A binder for the substrate-binding protein of the Streptococcus ferrichrome ABC transporter faced a mixed surface, where aromatic and aliphatic side chains lay among charged ones. Covering nonpolar groups is generally favorable, but a charge stripped of its water needs a new partner.

The target sequence was: MTSGHNAESNNTSQTFKEKTIVHDFGTTKLKKVPKRIVILDNLYGEILNPLDITPVGATTGQADSQEFSTLFKKQYKDAKVVSVGWQGSPDLDKIAELKPDLILMTGEQEDLYEELSEIAPTVGYQINTDENWDYHETSLKVAEIFDKRDEMKKDLDRVDAREAVFAENVKASLAIKNSCICA

The starting design, a 66-residue minibinder, was: MSDLSIFTIRLIKVLKPKGLSEEDIKEIEKQVEKFLDENEFKDFDDFKTEIMSVMVELLIEMQEKK

In silico complex, binder last:
């Protein structure tokens, strides 16, 4: 009288914790901290850089350019980041060839969410490029994917403090300019 | 719009109460792209520091036109 089952076939013996990410385009499970990231918008480069994370693939920012954003051009060239096309029309075959374990998208690629999800776990946030966009919350949500929320918060607070000082310097500079009539 | 960085959005939010129009915002975007094209930076923190100086000068220049 032997039992019909004696082994757990799906246990990998890894000691990492699964994450469930609720994002603007769905819910995505991650089985490990991602290490091969493809970003489909330059804004994710600004979020990932302070976290010391470099993608393996990134889109170019303009339809008529084969180059990365000037902000990241040197870093991505030095790290051999692969272009995966323009962010308005990403190259899905190039993305798949990179074998990513995370794809970060925006609403510009909303119609591609299902196809991207068949390539790799895909997470995305709506990006609103006006002054009402809560980039702090987006930055923190992205940083949580990598267990780096506290690091992101510290960087955001540091930059916010610099902005406050900068805003006071601007105000002072404009007051000086307006009073320099007698020269 | 597509290339405006988070950092530039931050600066516009700080400066917009100073009377920036949508036309001024588009000019700021152009000057950020020009500054990025004309400069090499050691790291991202270096960029964030340098762009603040450019934005102050641009704001003053825009106010002089009015």
């Amino acid at each position: 009288m032997t039992s019909g089952h004696n082994a757990e076939s799906n246990n990998t013996s890894q000691t990492f914790k699964e994450k469930t990410i609720v994002h603007d385009f769905g819910t995505t499970k991650l089985k490990k901290v991602p290490k091969r990231i493809v970003i489909l918008d330059n804004l994710y480069g600004e979020i990932l850089n302070p976290l010391d994370i470099t993608p393996v693939g990134a889109t170019t920012g303009q339809a008529d350019s084969q180059e990365f954003s000037t902000l990241f051009k040197k870093q991505y060239k030095d790290a051999k980041v692969v272009s995966v096309g323009w962010q308005g029309s990403p190259d899905l075959d190039k993305i798949a060839e990179l074998k990513p374990d995370l794809i970060l998208m925006t609403g510009e690629q909303e119609d591609l969410y299902e196809e991207l999800s068949e390539i790799a776990p895909t997470v995305g946030y709506q990006i609103n490029t006006d002054e009402n966009w809560d980039y702090h919350e987006t930055s923190l949500k992205v940083a949580e994917i990598f267990d780096k929320r506290d690091e992101m918060k510290k960087d955001l607070d540091r930059v916010d403090a610099r902005e406050a000082v900068f805003a006071e310097n601007v105000k002072a500079s404009l007051a000086i300019k307006n009073s320099c009539i007698c020269a | 719009m597509s290339d405006l960085s988070i950092f530039t959005i931050r600066l516009i939010k700080v400066l917009k109460p100073k009377g920036l129009s949508e036309e001024d915002i588009k000019e700021i975007e152009k000057q950020v792209e020009k500054f990025l094209d004309e400069n090499e930076f050691k790291d991202f923190d270096d960029f964030k520091t340098e762009i603040m100086s450019v934005m102050v000068e641009l704001l003053i220049e825009m106010q002089e036109k009015k």

The binder's first helix set I6 among target L43, E46, I47, W133 and Y135, while its third helix laid M52, M55 and V56 against target F166. All structures and outcomes here were computed from predicted interfaces, and none was measured.

## Round 1: R10Y

The R10Y variant's predicted binding paralleled that of the starting design, which remained the running best. In the first helix, arginine had hydrogen-bonded to target Y135 and formed salt bridges with D160 and E163. Tyrosine instead lay against target Y135 and H136, suggesting that the charge pairing was replaceable.

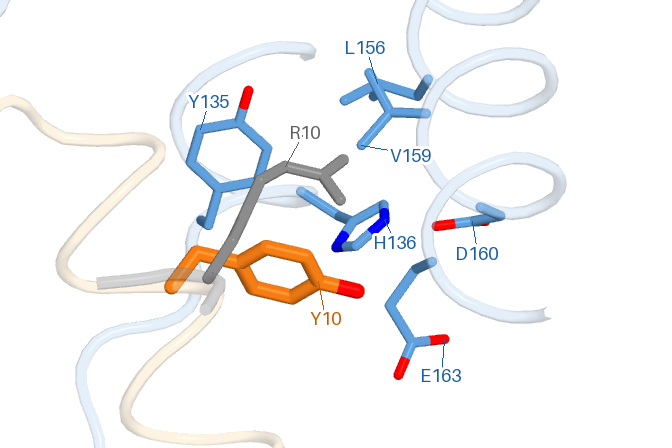
R10Y is shown with the old side chain gray, the new one orange and target residues, including Y135, H136, D160 and E163, blue. In every panel, a dashed line is a polar contact in that particular model; a bond that most other predictions lack is treated as absent in the text.

## Round 2: D3L

With D3L in place, the binder was predicted to bind more loosely than the running best. The aspartate, in the opening loop, had rested on target G61. The variant could not be placed reliably, so no new contacts explained the loss.

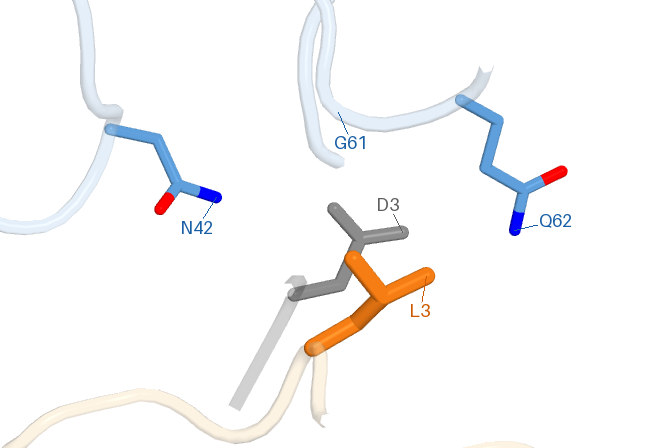
D3L is shown with target N42, G61 and Q62.

## Round 3: V56F

When V56F was examined, modelled binding was enhanced, and the variant became the running best. Valine in the third helix had touched target F166, whereas phenylalanine reached N169, V170 and S173. The larger side chain probably helped by covering more of that target helix.

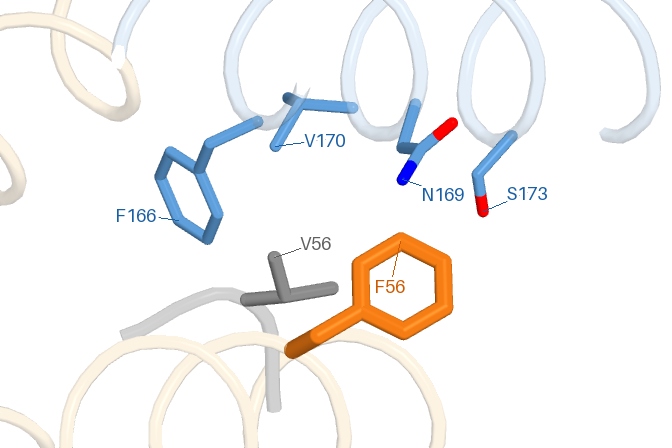
V56F is shown with target F166, N169, V170 and S173.

## Round 4: Q63L

The Q63L variant looked, in prediction, neither better nor worse than the running best and was set aside. Late in the third helix, glutamine had contacted target L174 and K177, while leucine kept only L174. A better nonpolar match may have balanced the lost contact.

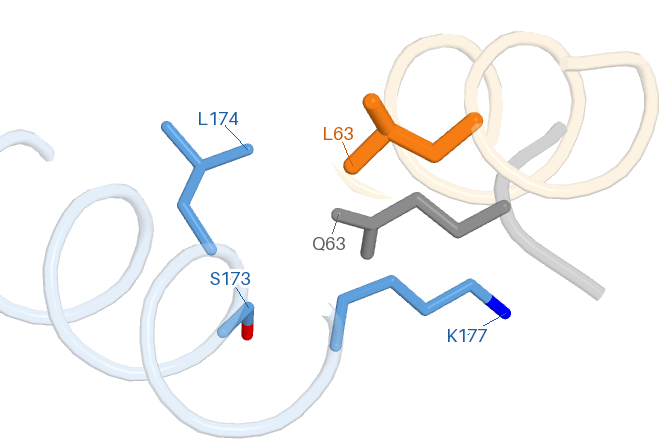
Q63L is shown with target S173, L174 and K177.

## Round 5: D3E, K13E, F44V, F56M

The variant carrying D3E, K13E, F44V and F56M matched the running best in computed binding and was not kept. Binder positions 3 and 13 remained peripheral. In the third helix, V44 lost target E46 and L71 but gained a backbone hydrogen bond with N49, and M56 traded target V170 and S173 for F166. These exchanges may have cancelled out.

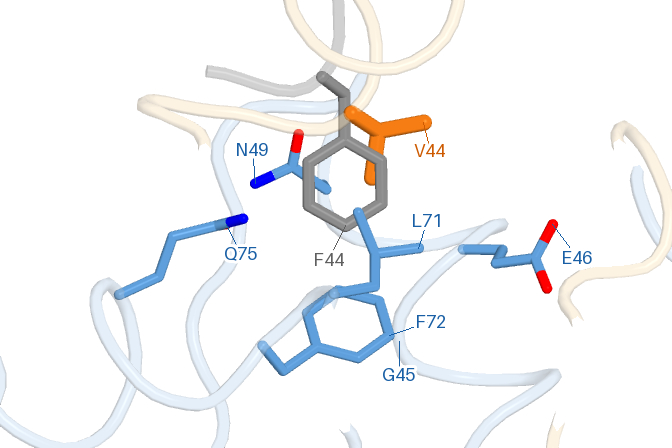
F44V is shown with target E46, N49, L71 and F72.

## Round 6: F7L, R10E, L36K, F44Q

Once F7L, R10E, L36K and F44Q were introduced, the binder was predicted to bind far more loosely, and no dependable complex emerged. Binder F7 had covered target V159 and E163, binder F44 had lain against target L71 and F72, and binder L36 had grazed target T70. Lost aromatic packing, or a glutamate facing target D160 and E163, could have contributed, but no edit was isolated.

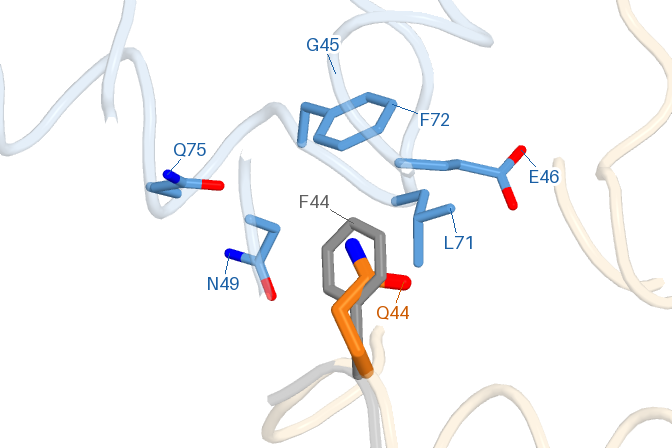
F44Q is shown with target E46, N49, L71 and F72.

## Round 7: L11F

L11F was examined next, and predicted binding was greatly diminished. The first-helix leucine had sat against target F166, but the variant had no trustworthy placement. Although aromatic rings often pair well, there may have been too little room for a rigid ring here.

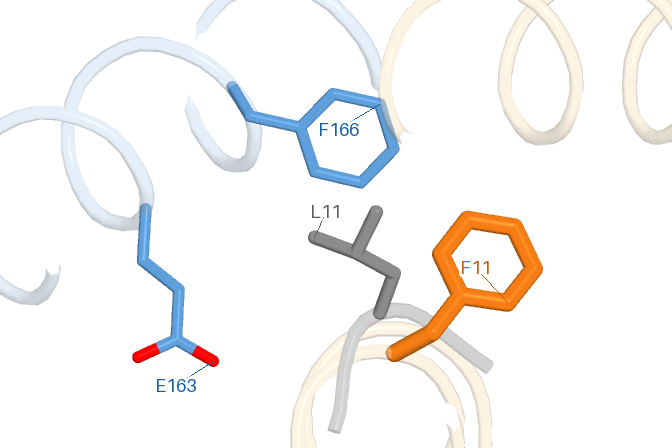
L11F is shown with target E163 and F166.

## Round 8: K42E

As modelled, the K42E variant seemed no better and no worse than the running best, which stood. This loop lysine had no stable partner on the target. Glutamate only brushed target K74, and such an exposed charge pair was probably well screened by water.

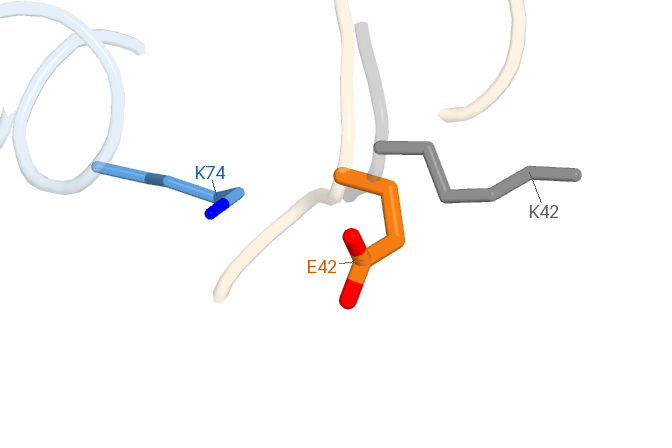
K42E is shown with target K74.

## Round 9: K66N

The K66N variant's expected binding was level with the running best, and the edit was dropped. The binder's terminal lysine had made no lasting contact, and asparagine merely skimmed target K177, apparently too lightly to matter.

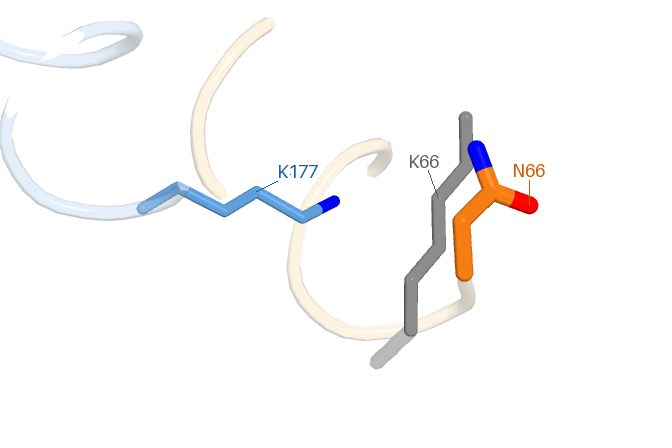
K66N is shown with target K177.

## Round 10: D3S, S5R, D37E

With D3S, S5R and D37E installed, the binder's computed hold was far looser, and its position became uncertain. Binder D3 and S5 in the opening loop and D37 in the second helix had made only glancing contact, near target Q62, E46 and T70 respectively. Those contacts did not explain so large a loss.

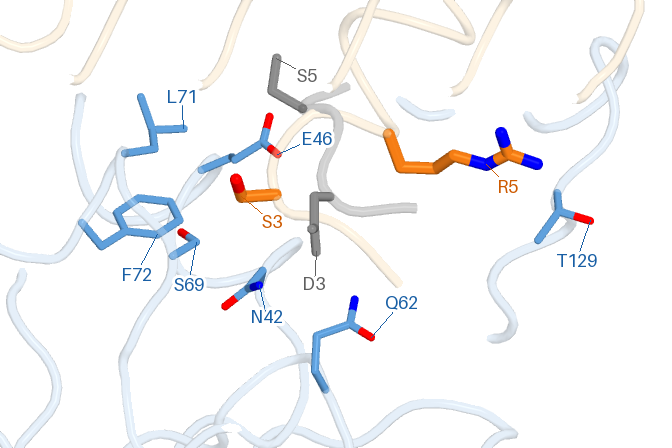
S5R and D3S are shown with target N42, E46, Q62 and L71.

## Round 11: L36I, F44L, Q63L

L36I, F44L and Q63L were examined together and enhanced predicted binding, giving a new running best. In the second helix, I36 formed a backbone hydrogen bond with target T70, previously only grazed, and binder L63 formed one with target K177. Binder L44 kept target E46 and N49 but released L71 and F72.

Since these side chains cannot hydrogen-bond, the new bonds suggested a small change in how the helices sat. Q63L alone had been neutral, so the gain presumably required one or both of its companions.

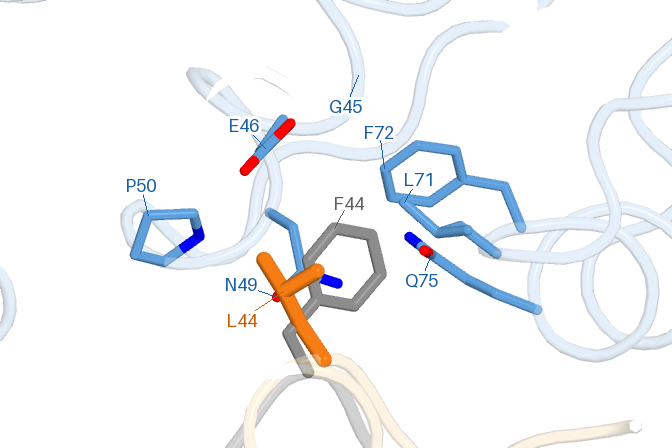
F44L is shown with target E46, N49, L71 and F72.

## Round 12: K66N

On this new background, the K66N variant again looked like neither a stronger nor a weaker predicted binder and was not retained. Neither lysine nor asparagine engaged the target steadily, consistent with a chain end outside the interface.

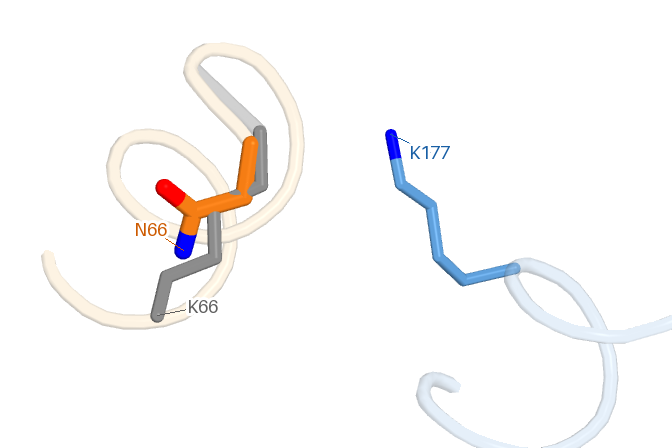
K66N is shown with target K177.

## Round 13: D45G

The D45G variant's modelled binding fell far below the running best. The third-helix aspartate had formed salt bridges with target R158 and R162, whereas glycine offered only a backbone hydrogen bond to R162. Lost charge pairing may have been responsible, as may glycine's tendency to loosen a helix.

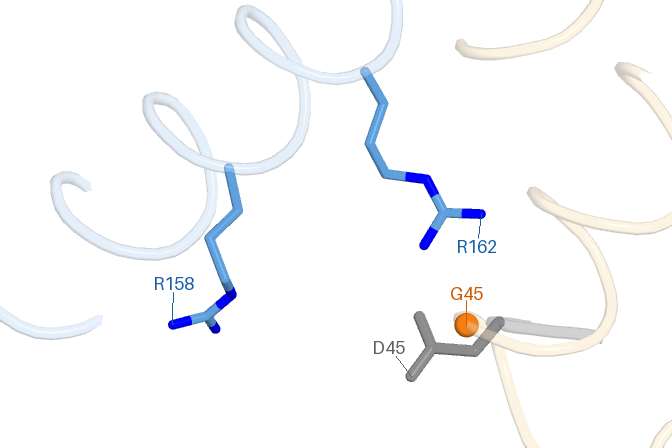
D45G is shown with target R158 and R162.

## Round 14: L59F

Once L59F was introduced, the binder was predicted to bind more tightly and became the running best. Leucine in the third helix had reached only target V170, while phenylalanine spanned V170 and L174, plausibly burying more nonpolar surface. Elsewhere, binder K48 settled against target R162 and was no longer close to the like charge of target R158.

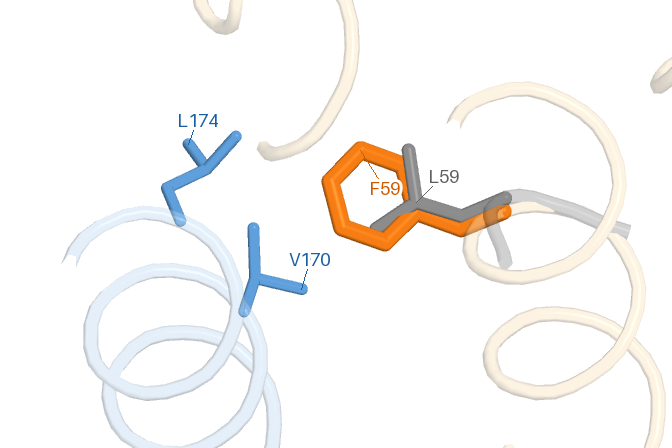
L59F is shown with target V170 and L174.

## Round 15: I6H, F47S, I60V

When I6H, F47S and I60V were examined, computed binding was sharply diminished. Binder H6 gained a hydrogen bond to target D41 but lost isoleucine's packing with W133 and Y135. In the third helix, S47 scarcely reached target L71, which phenylalanine had covered, and V60 lost a faint contact with target S173. Putting polar groups on nonpolar patches was a likely cause, although the edits were not separated.

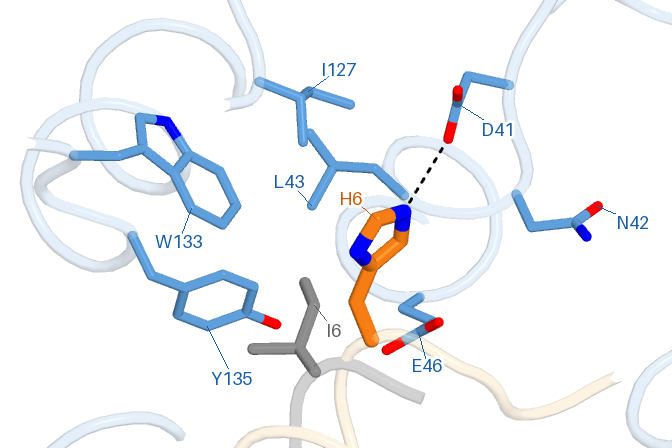
I6H is shown with target D41, L43, I127, W133 and Y135.

## Round 16: I9A, R10L, K18N, E64D

The variant with I9A, R10L, K18N and E64D looked like a better binder in prediction and became the running best. Binder L10 stayed against target Y135 while giving up arginine's hydrogen bond and salt bridges. The other positions kept their partners: A9 on target T129, loop residue N18 on target V170 and L174, and D64 faintly on target K177.

As in round 1, the salt bridges at position 10 appeared dispensable. Binder D45 also gained a backbone hydrogen bond with target R162, but the contacts did not tie the improvement to any one edit.

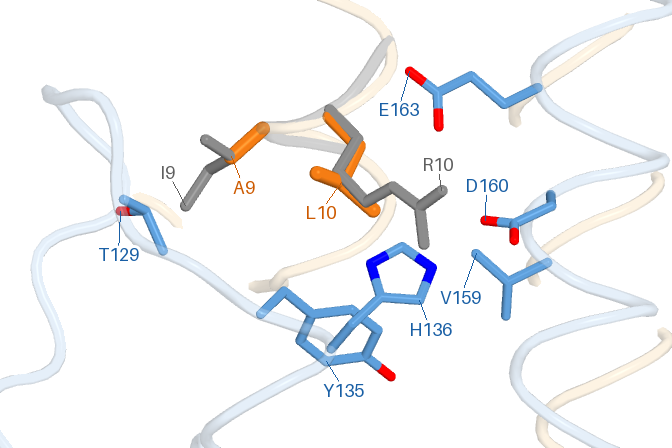
R10L and I9A are shown with target T129, Y135, D160 and E163.

## Round 17: N18T, L44I, D45E, T49P

With N18T, L44I, D45E and T49P, predicted binding paralleled the running best, which was retained. Binder I44 added contacts with target L71 and F72. That gain may have been offset as T18 lost target V170, E45 approached the like charge of target D155, and P49 gave up threonine's hydrogen bond to target R162.

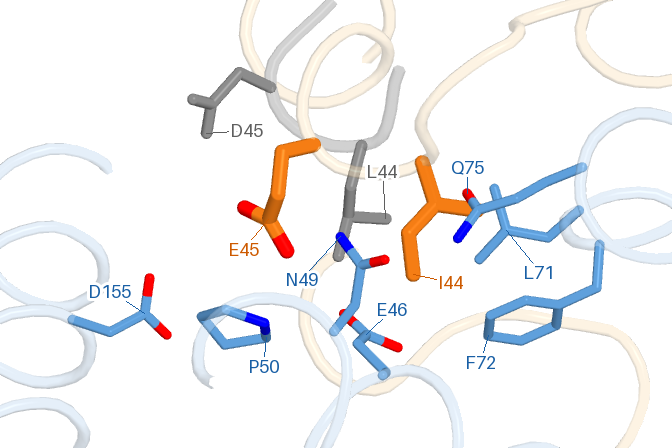
L44I and D45E are shown with target E46, N49, L71, F72 and D155.

## Round 18: D3A, F7I, L44Q, M55A

Once D3A, F7I, L44Q and M55A were made, the binder was expected to bind far more loosely, and it shifted on the target. A3 exchanged a hydrogen bond to target T129 for a backbone bond with N42. I7 lost target V159 and R162, Q44 barely reached target N49, and A55 largely withdrew from target F166. The combined loss of packing probably outweighed new contacts from the opening loop.

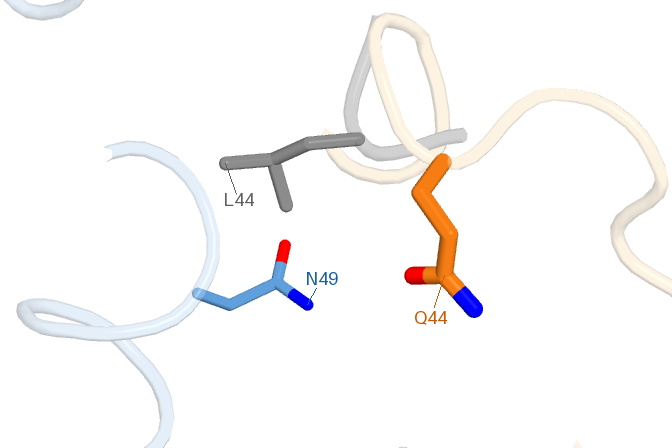
L44Q is shown with target N49, with the old binder laid onto the new pose.

## What the predictions favored

The best design came from round 16 and was predicted to bind far better than the start. It carried I9A, R10L, K18N, L36I, F44L, V56F, L59F, Q63L and E64D.

Its sequence was: MSDLSIFTALLIKVLKPNGLSEEDIKEIEKQVEKFIDENEFKDLDDFKTEIMSVMFELFIEMLDKK

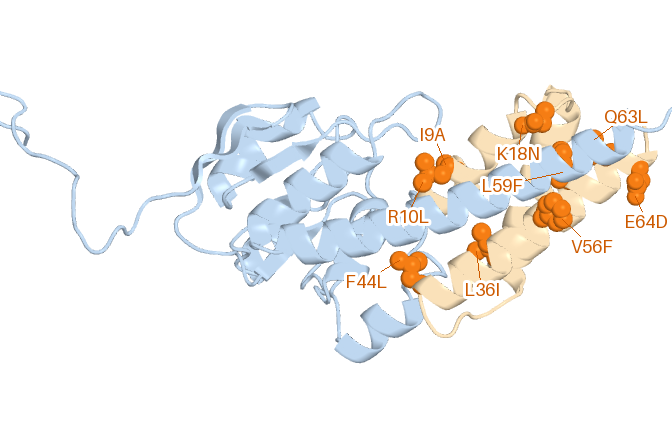
The final complex is shown with the target pale blue, the binder pale orange and the side chains that differ from the start as orange spheres.

The predictions favored broad nonpolar coverage of the target helix bearing F166, V170 and L174. Phenylalanines at binder positions 56 and 59 had the clearest support, since each helped alone, while binder L11, V14, L15 and M55 surrounded target F166. Binder I6 lay against target W133 and Y135, F7 against target V159 and R162, and F47 against target L71, though these were changed only in groups.

Binder position 44 accepted several hydrophobic side chains, and position 10 could meet target Y135 with arginine, tyrosine or leucine. Near target R162, the favored design kept polar D45 and T49, although a variant replacing both held level. Edits at binder positions 42 and 66 made little difference.

The predictions argued against leucine at binder position 3, phenylalanine at 11 and glycine at 45. With less certainty, because the edits came in combinations, they also disfavored polar residues at 6, 44 and 47, glutamate at 10, and smaller side chains at 7 and 55.